Target, a DUF3365 domain-containing protein from the Chryseobacterium group: MKTNFNLLIVFVILIACGKKTESQASSKIEKEEKLFIPVLGKKYFNYDQIDFYHIEFDENNIIELDKNKDNSKIDKLRNDIIIGDFPENINEINFLKSMDKIGYSKKEIPKNKFPEIDKIFIEKTINESSTYACIPIYRDILGFKNKGKIIGIAKICFSCHQHRIIGTKVNDENFGQNGDYKKLEILLNQ

Starting binder, a 65-residue minibinder: RKVRFILRLPDGQTFEARVDYDEPLRVAERLLEEHRNEADDEEARFRIDRIRDFVYRRFRRRRRR

Here is the predicted structure of the unmutated complex.
Amino acid sequence: MKTNFNLLIVFVILIACGKKTESQASSKIEKEEKLFIPVLGKKYFNYDQIDFYHIEFDENNIIELDKNKDNSKIDKLRNDIIIGDFPENINEINFLKSMDKIGYSKKEIPKNKFPEIDKIFIEKTINESSTYACIPIYRDILGFKNKGKIIGIAKICFSCHQHRIIGTKVNDENFGQNGDYKKLEILLNQ
Amino acid sequence: RKVRFILRLPDGQTFEARVDYDEPLRVAERLLEEHRNEADDEEARFRIDRIRDFVYRRFRRRRRR
Repeated sequence: MKTNFNLLIVFVILIACGKKTESQASSKIEKEEKLFIPVLGKKYFNYDQIDFYHIEFDENNIIELDKNKDNSKIDKLRNDIIIGDFPENINEINFLKSMDKIGYSKKEIPKNKFPEIDKIFIEKTINESSTYACIPIYRDILGFKNKGKIIGIAKICFSCHQHRIIGTKVNDENFGQNGDYKKLEILLNQ
Repeated sequence: RKVRFILRLPDGQTFEARVDYDEPLRVAERLLEEHRNEADDEEARFRIDRIRDFVYRRFRRRRRR
């Protein structure tokens, strides 16, 4: 009797919680869907190809990277790309020829990933933002192309939630917010 | 208006707070100075100084926009 009563109560509670949770989750999902799918602004780039550059850089080597920056042009470039602000504009793209010497691997992003890229590289309005203060390590770099020409570069630090995006006039202030850093990290590692 | 501010120190400590939109630079500089004064080796001080330089450049650029 007690065990059957408890099982019946738990079953009824779970069904009622399930219905309320599903109803509340449906109402909350509708609100969060509106928040997660805002009125979107412009896409950052009109591209037909994306090159993806990746480096396995150990954070513990930041000191060595900085100490070596004045030893050669390649060492300075390596420092300025991995933890610095280079490139600062789309005219500064010759460094892409040296990415293997700097230590980045290169692959092309499959076109079947472009719809998800477009949902991330688009202007969004958000109500609450997060800001991180840490040393950005740009292990992941995207080169956006149209008809063989580089039209945009995005440097991404997933661990620091930092970015540098050049070649667009679209406001990138909210890039990576609302979980997009994590979505992009997963997408690039598939 | 508030923003969620996250500071990650080189020793793995993190500080997270909701601060006024215009306060992240000031809050970060105070925390970084305090931890720099407590640092006992050159590597720790270098990493703190690099974080400070990054914070300054990031929030100065934003104000210029």

The binder's first strand pairs with the target backbone at S129, T131 and A133. Its second helix runs across target I63, D66, I135 and P136 toward D85 and R164. All structures and effects on binding here are computed, not measured. Each mutant is compared with the parent, the best design so far, and substitutions always refer to the binder.

## Mutant 1: R1→K

R1, at the binder's N-terminus, only grazes target S129. The predicted effect of R1→K on binding is neutral. K1 finds no lasting contact, and the pose shifts, trading contacts elsewhere. This peripheral position probably contributes little, and the parent stays.

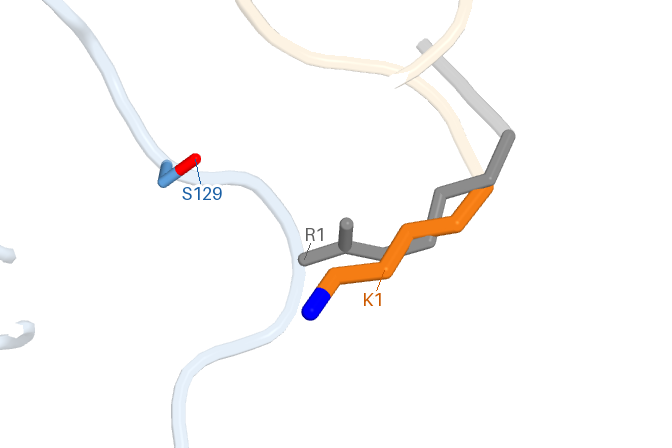
R1→K near target S129, with the old side chain gray, the new one orange and target residues blue. Dashes in these pictures mark polar contacts in a single prediction; the text goes by what most predictions agree on, which may be fewer bonds.

## Mutant 2: R50→E

R50, in the second helix, rests against target I135. In the presence of R50→E, predicted binding appears diminished. No reliable pose emerges, so the new contacts are unknown. A carboxylate may be poorly suited to a spot between target isoleucines and the acidic D66.

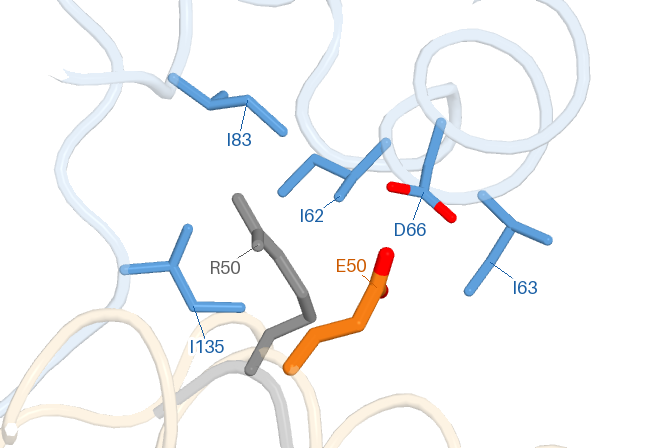
R50→E overlaid on the parent's pose, with target I62, D66 and I135.

## Mutant 3: F54→Y

F54, one helical turn along, lies against target P136 and Q162. After F54→Y, the predicted affinity is about the same. Y54 keeps both contacts and hydrogen-bonds to Q162, while binder R58 loses its bond to that residue. The exchange may cancel out, and F54 stays.

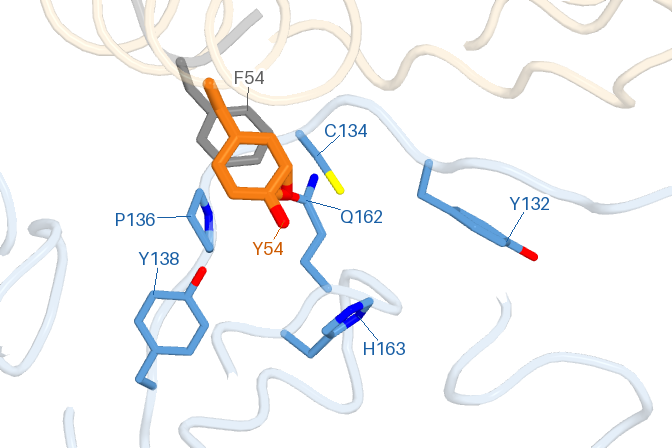
F54→Y with target P136 and Q162.

## Mutant 4: E43→D and F59→W

In the second helix, E43 touches target I63 and F59 touches target T131. With both substitutions included, the binder is expected to outbind the parent. The pose shifts, and D43 forms a salt bridge with target K67, though it also approaches the like-charged E64. W59 has no consistent target contact. The salt bridge may help, but neither substitution is tested alone. This mutant becomes the parent.

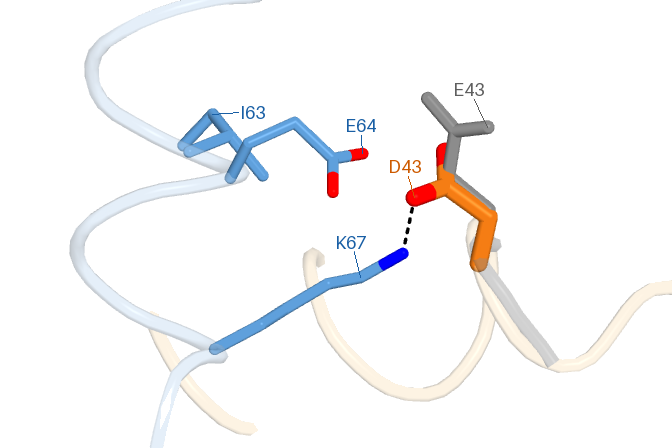
E43→D with target I63, E64 and K67, the old binder overlaid on the new pose.

## Mutant 5: R57→Y

R57, late in the second helix, forms a salt bridge with target D85. R57→Y is predicted to be unfavorable for binding. Y57 leans on target R164 instead, and binder R61 also loses a salt bridge to D85 as the pose moves. The likely cost is leaving that carboxylate without its positive partners.

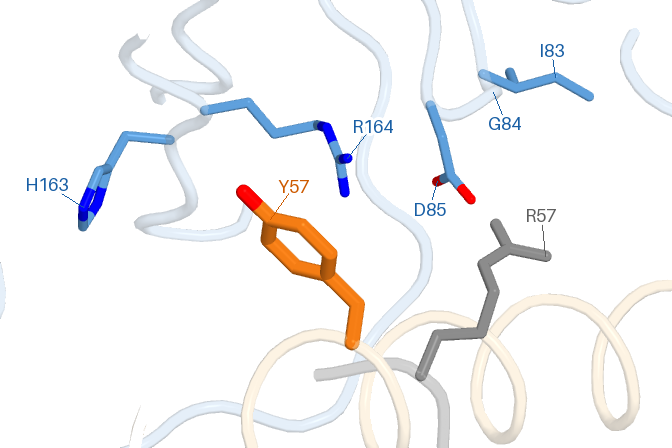
R57→Y with target D85 and R164.

## Mutant 6: F5→A

F5, in the pairing strand, covers target T131 and A133. The F5→A mutant is classed as reducing predicted affinity. A5 scarcely reaches T131, and the shifted binder loses packing at P24 and R47. A methyl group seems too small to fill the space over these short target side chains.

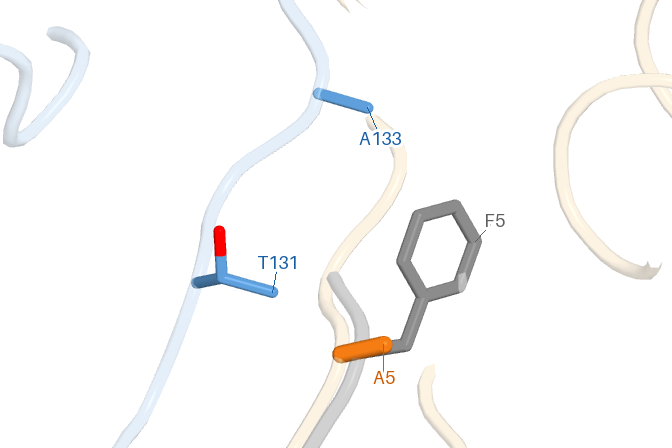
F5→A with target T131 and A133.

## Mutant 7: F46→H

F46, in the second helix, sits against target I63, D66 and K67. The modelled effect of F46→H on binding is neutral. H46 still meets I63 and D66, giving up K67 but hydrogen-bonding to D66. This partly polar surface apparently accepts either ring, and F46 stays.

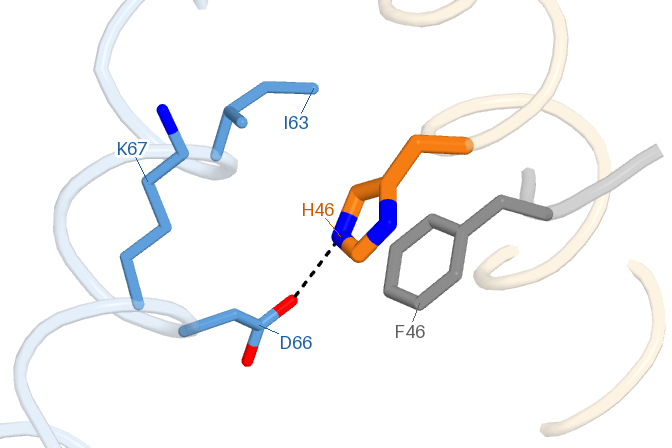
F46→H with target I63, D66 and K67.

## Mutant 8: R47→A

Neighboring R47 makes a salt bridge with target E59, hydrogen-bonds to N60 and lies along I63. With R47→A, computed binding appears weaker. A47 only brushes target I63 and I135. Arginine probably serves twice here, its stem covering a nonpolar patch and its tip reaching polar partners.

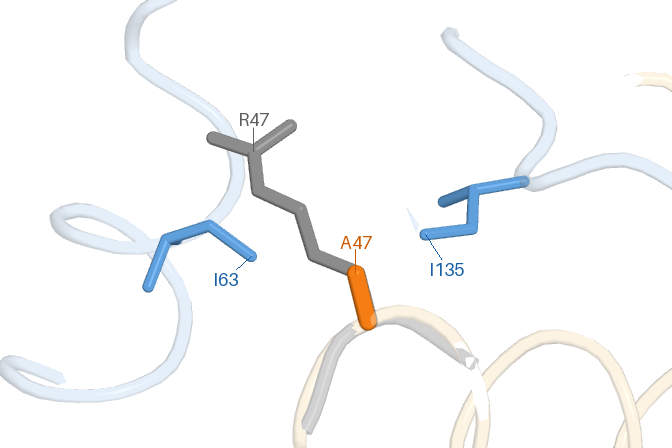
R47→A with target I63 and I135, the old binder overlaid on the new pose.

## Mutant 9: V3→R and V19→Y

V3, in the first strand, lightly touches target E128, S129 and T131, while V19, in the second, has no stable target contact. After both substitutions, the predicted affinity is lower. R3 skims target S129 and Y19 skims T131. The pose shifts, gaining contacts at binder K2 and R4 but losing packing at P24 and R47. The larger side chains may disturb the binder's seating, though their effects cannot be separated.

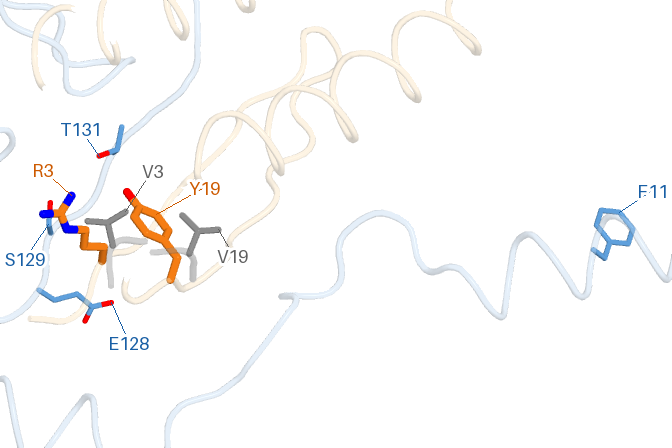
V3→R and V19→Y with target E128, S129 and T131.

## Mutant 10: F5→K

The parent's F5 packs over target T131 and A133. Carrying F5→K, the binder is expected to fall far below the parent. The model gives no dependable pose. Lysine would replace a flat nonpolar ring with a flexible chain and a charge that is costly to bury. Together with F5→A, this suggests the position needs hydrophobic bulk.

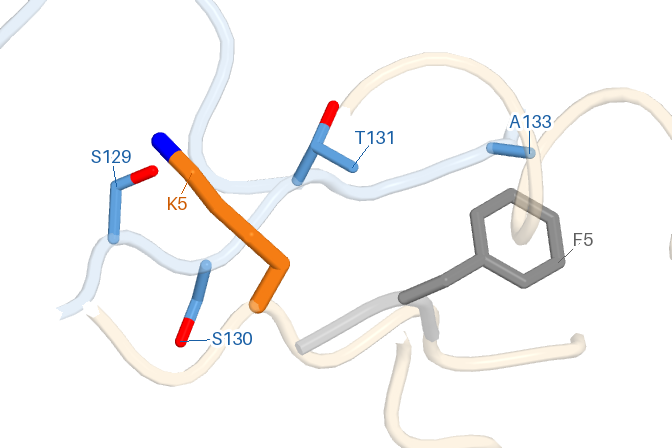
F5→K overlaid on the parent's pose, with target T131 and A133.

## Mutant 11: R8→W

R8, in the pairing strand, makes a main-chain hydrogen bond with target A133, touches Y132 and hydrogen-bonds to the S159 backbone. R8→W is predicted to be neutral for binding. W8 keeps the strand pairing and lies against target Y132, C134 and S159, but lacks the bond to S159. Broader packing may offset that loss, and the parent is unchanged.

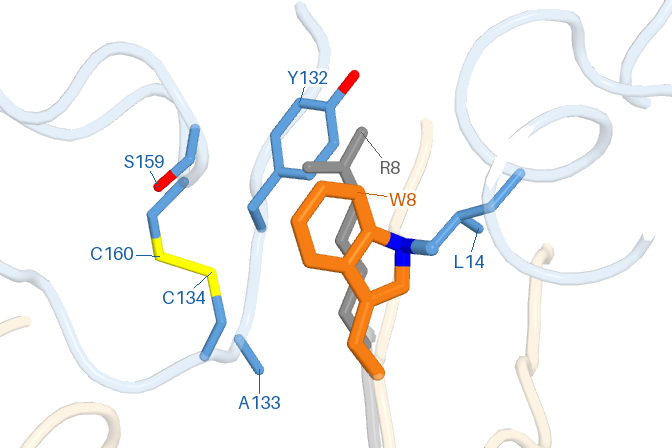
R8→W with target Y132, C134 and S159.

## Mutant 12: R4→G

R4 pairs through its backbone with target S129 and T131 and packs against E128 and S130. R4→G falls in the affinity-reducing class by prediction. G4 keeps the backbone bonds but loses the packing, and binder F5 slips off target T131. Glycine's missing side chain and greater flexibility probably both loosen the strand.

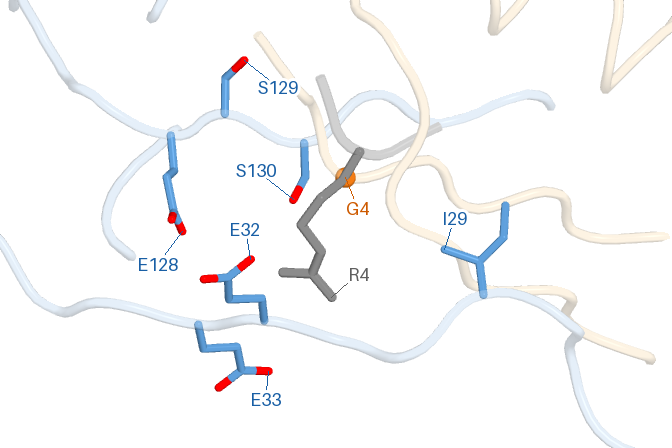
R4→G with target E128, S129 and S130.

## Mutant 13: R8→Q

The parent's R8 contacts target Y132 and the backbones of A133 and S159. The computed effect of R8→Q on binding is favorable. Q8 keeps both hydrogen bonds and packs against target C134 in place of Y132. In the shifted pose, binder R58 also hydrogen-bonds to target T131. Glutamine may suit the spot by retaining the S159 bond that tryptophan loses, with a shorter side chain than arginine. This mutant becomes the parent.

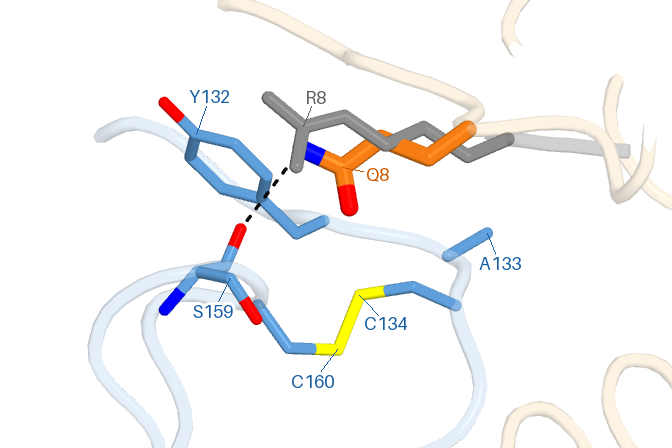
R8→Q with target A133, C134 and S159.

## Mutant 14: F54→Y

In the current parent, F54 still rests on target P136 and Q162. In the presence of F54→Y, modelled binding appears diminished. Y54 now hydrogen-bonds to the target I83 backbone and packs against I83, I135 and P136, leaving Q162. Binder R47 loses its salt bridge to target E59, and R58 its bond to T131. The same substitution is neutral in mutant 3, so the hydroxyl's effect seems to depend on the surrounding design.

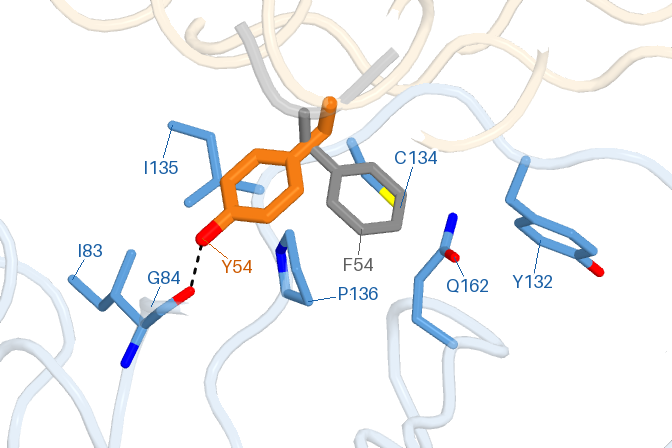
F54→Y with target I83, I135, P136 and Q162.

## Mutant 15: F15→V

F15, in the second strand, touches target Q24, outside the main site. After F15→V, the expected affinity is lower. V15 makes no persistent target contact, and binder D43 and F46 both lose hold of target K67. The ring might also support the binder's own fold, but the contacts give no clear explanation.

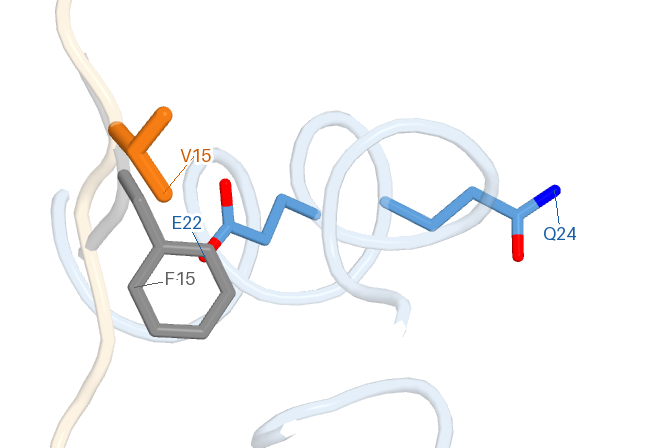
F15→V with target E22 and Q24.

## Mutant 16: R50→M

R50 now forms a salt bridge with target D66 and packs against I135. With R50→M included, the binder is predicted to outbind the parent by a wide margin. M50 nestles against target I62, D66 and I135. Binder D43 moves from target E64 and K67 onto I63, and R47 loses its salt bridge to E59. Given the result for glutamate, this spot appears to prefer a flexible nonpolar side chain to either charge, even at the expense of salt bridges. This mutant becomes the parent.

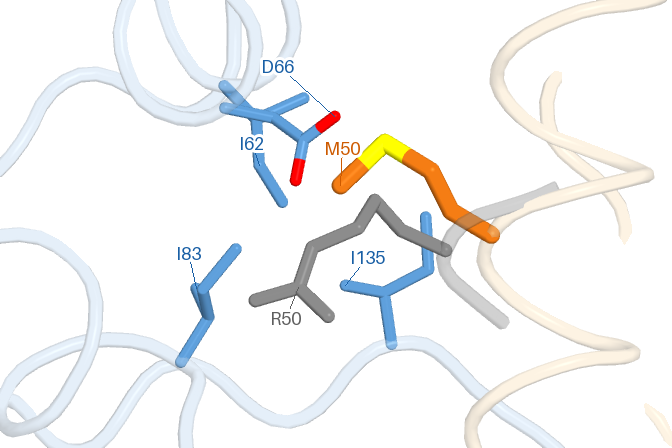
R50→M with target I62, D66 and I135.

## Mutant 17: V3→G and R64→F

V3 makes glancing contact with target S129 and T131, and R64, near the binder's C-terminus, has no regular target partner. Together, V3→G and R64→F are unfavorable for predicted binding. G3 grazes target E128 and S129, while F64 stays unengaged. The pose shifts, and binder R4, Q8 and P24 lose packing contacts. Glycine may slacken the pairing strand, but a cost from R64→F cannot be excluded.

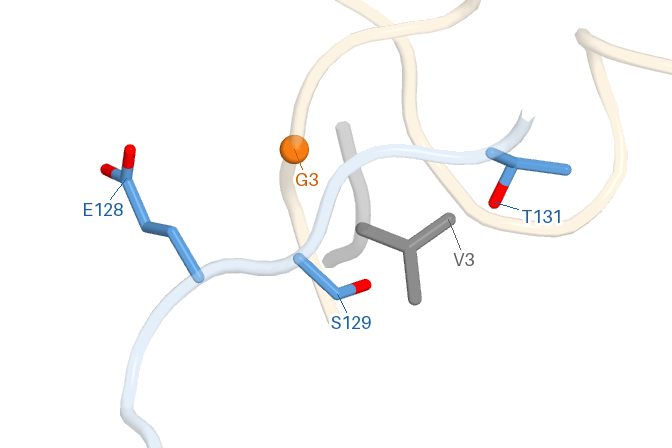
V3→G with target E128, S129 and T131.

## The resulting design

The best design is mutant 16, carrying R8→Q, E43→D, R50→M and F59→W. Its interface is modelled with confidence, and its predicted binding is far better than the starting binder's.

Final binder: RKVRFILQLPDGQTFEARVDYDEPLRVAERLLEEHRNEADDEDARFRIDMIRDFVYRRWRRRRRR

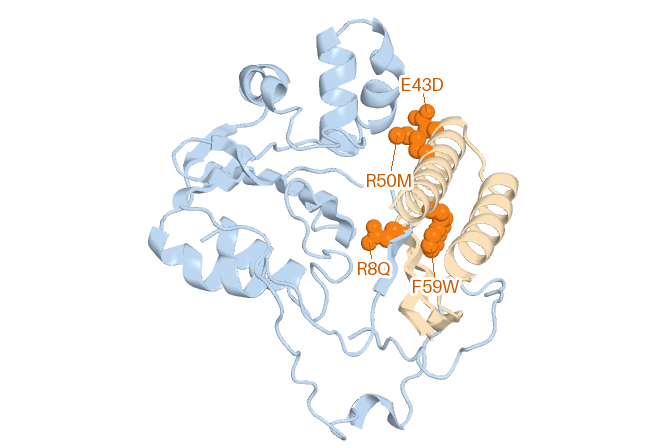
The final complex, with the target pale blue, the binder pale orange and side chains that differ from the start as orange spheres.

The predictions favor a binder strand that pairs through positions 4, 6 and 8 with target S129, T131 and A133. Position 5 needs a large nonpolar side chain over target T131 and A133, and position 4 does better with arginine than glycine. At position 8, glutamine does best of those tried, reaching the target S159 backbone.

Along the binder's helix, the largest predicted gain comes from methionine at 50, between target I62 and I135. Arginines are favored at 47, by target E59 and I63, and at 57, opposite target D85. Position 46 accepts phenylalanine or histidine, while phenylalanine is the safer ring at 54. D43 and W59 are supported only as a pair.

The predictions argue against charge at binder positions 5 and 50, shrinking F5, F15 or R47, and removing the positive charge at 57. Both mutants that replace V3 also fare worse, though each carries a second substitution.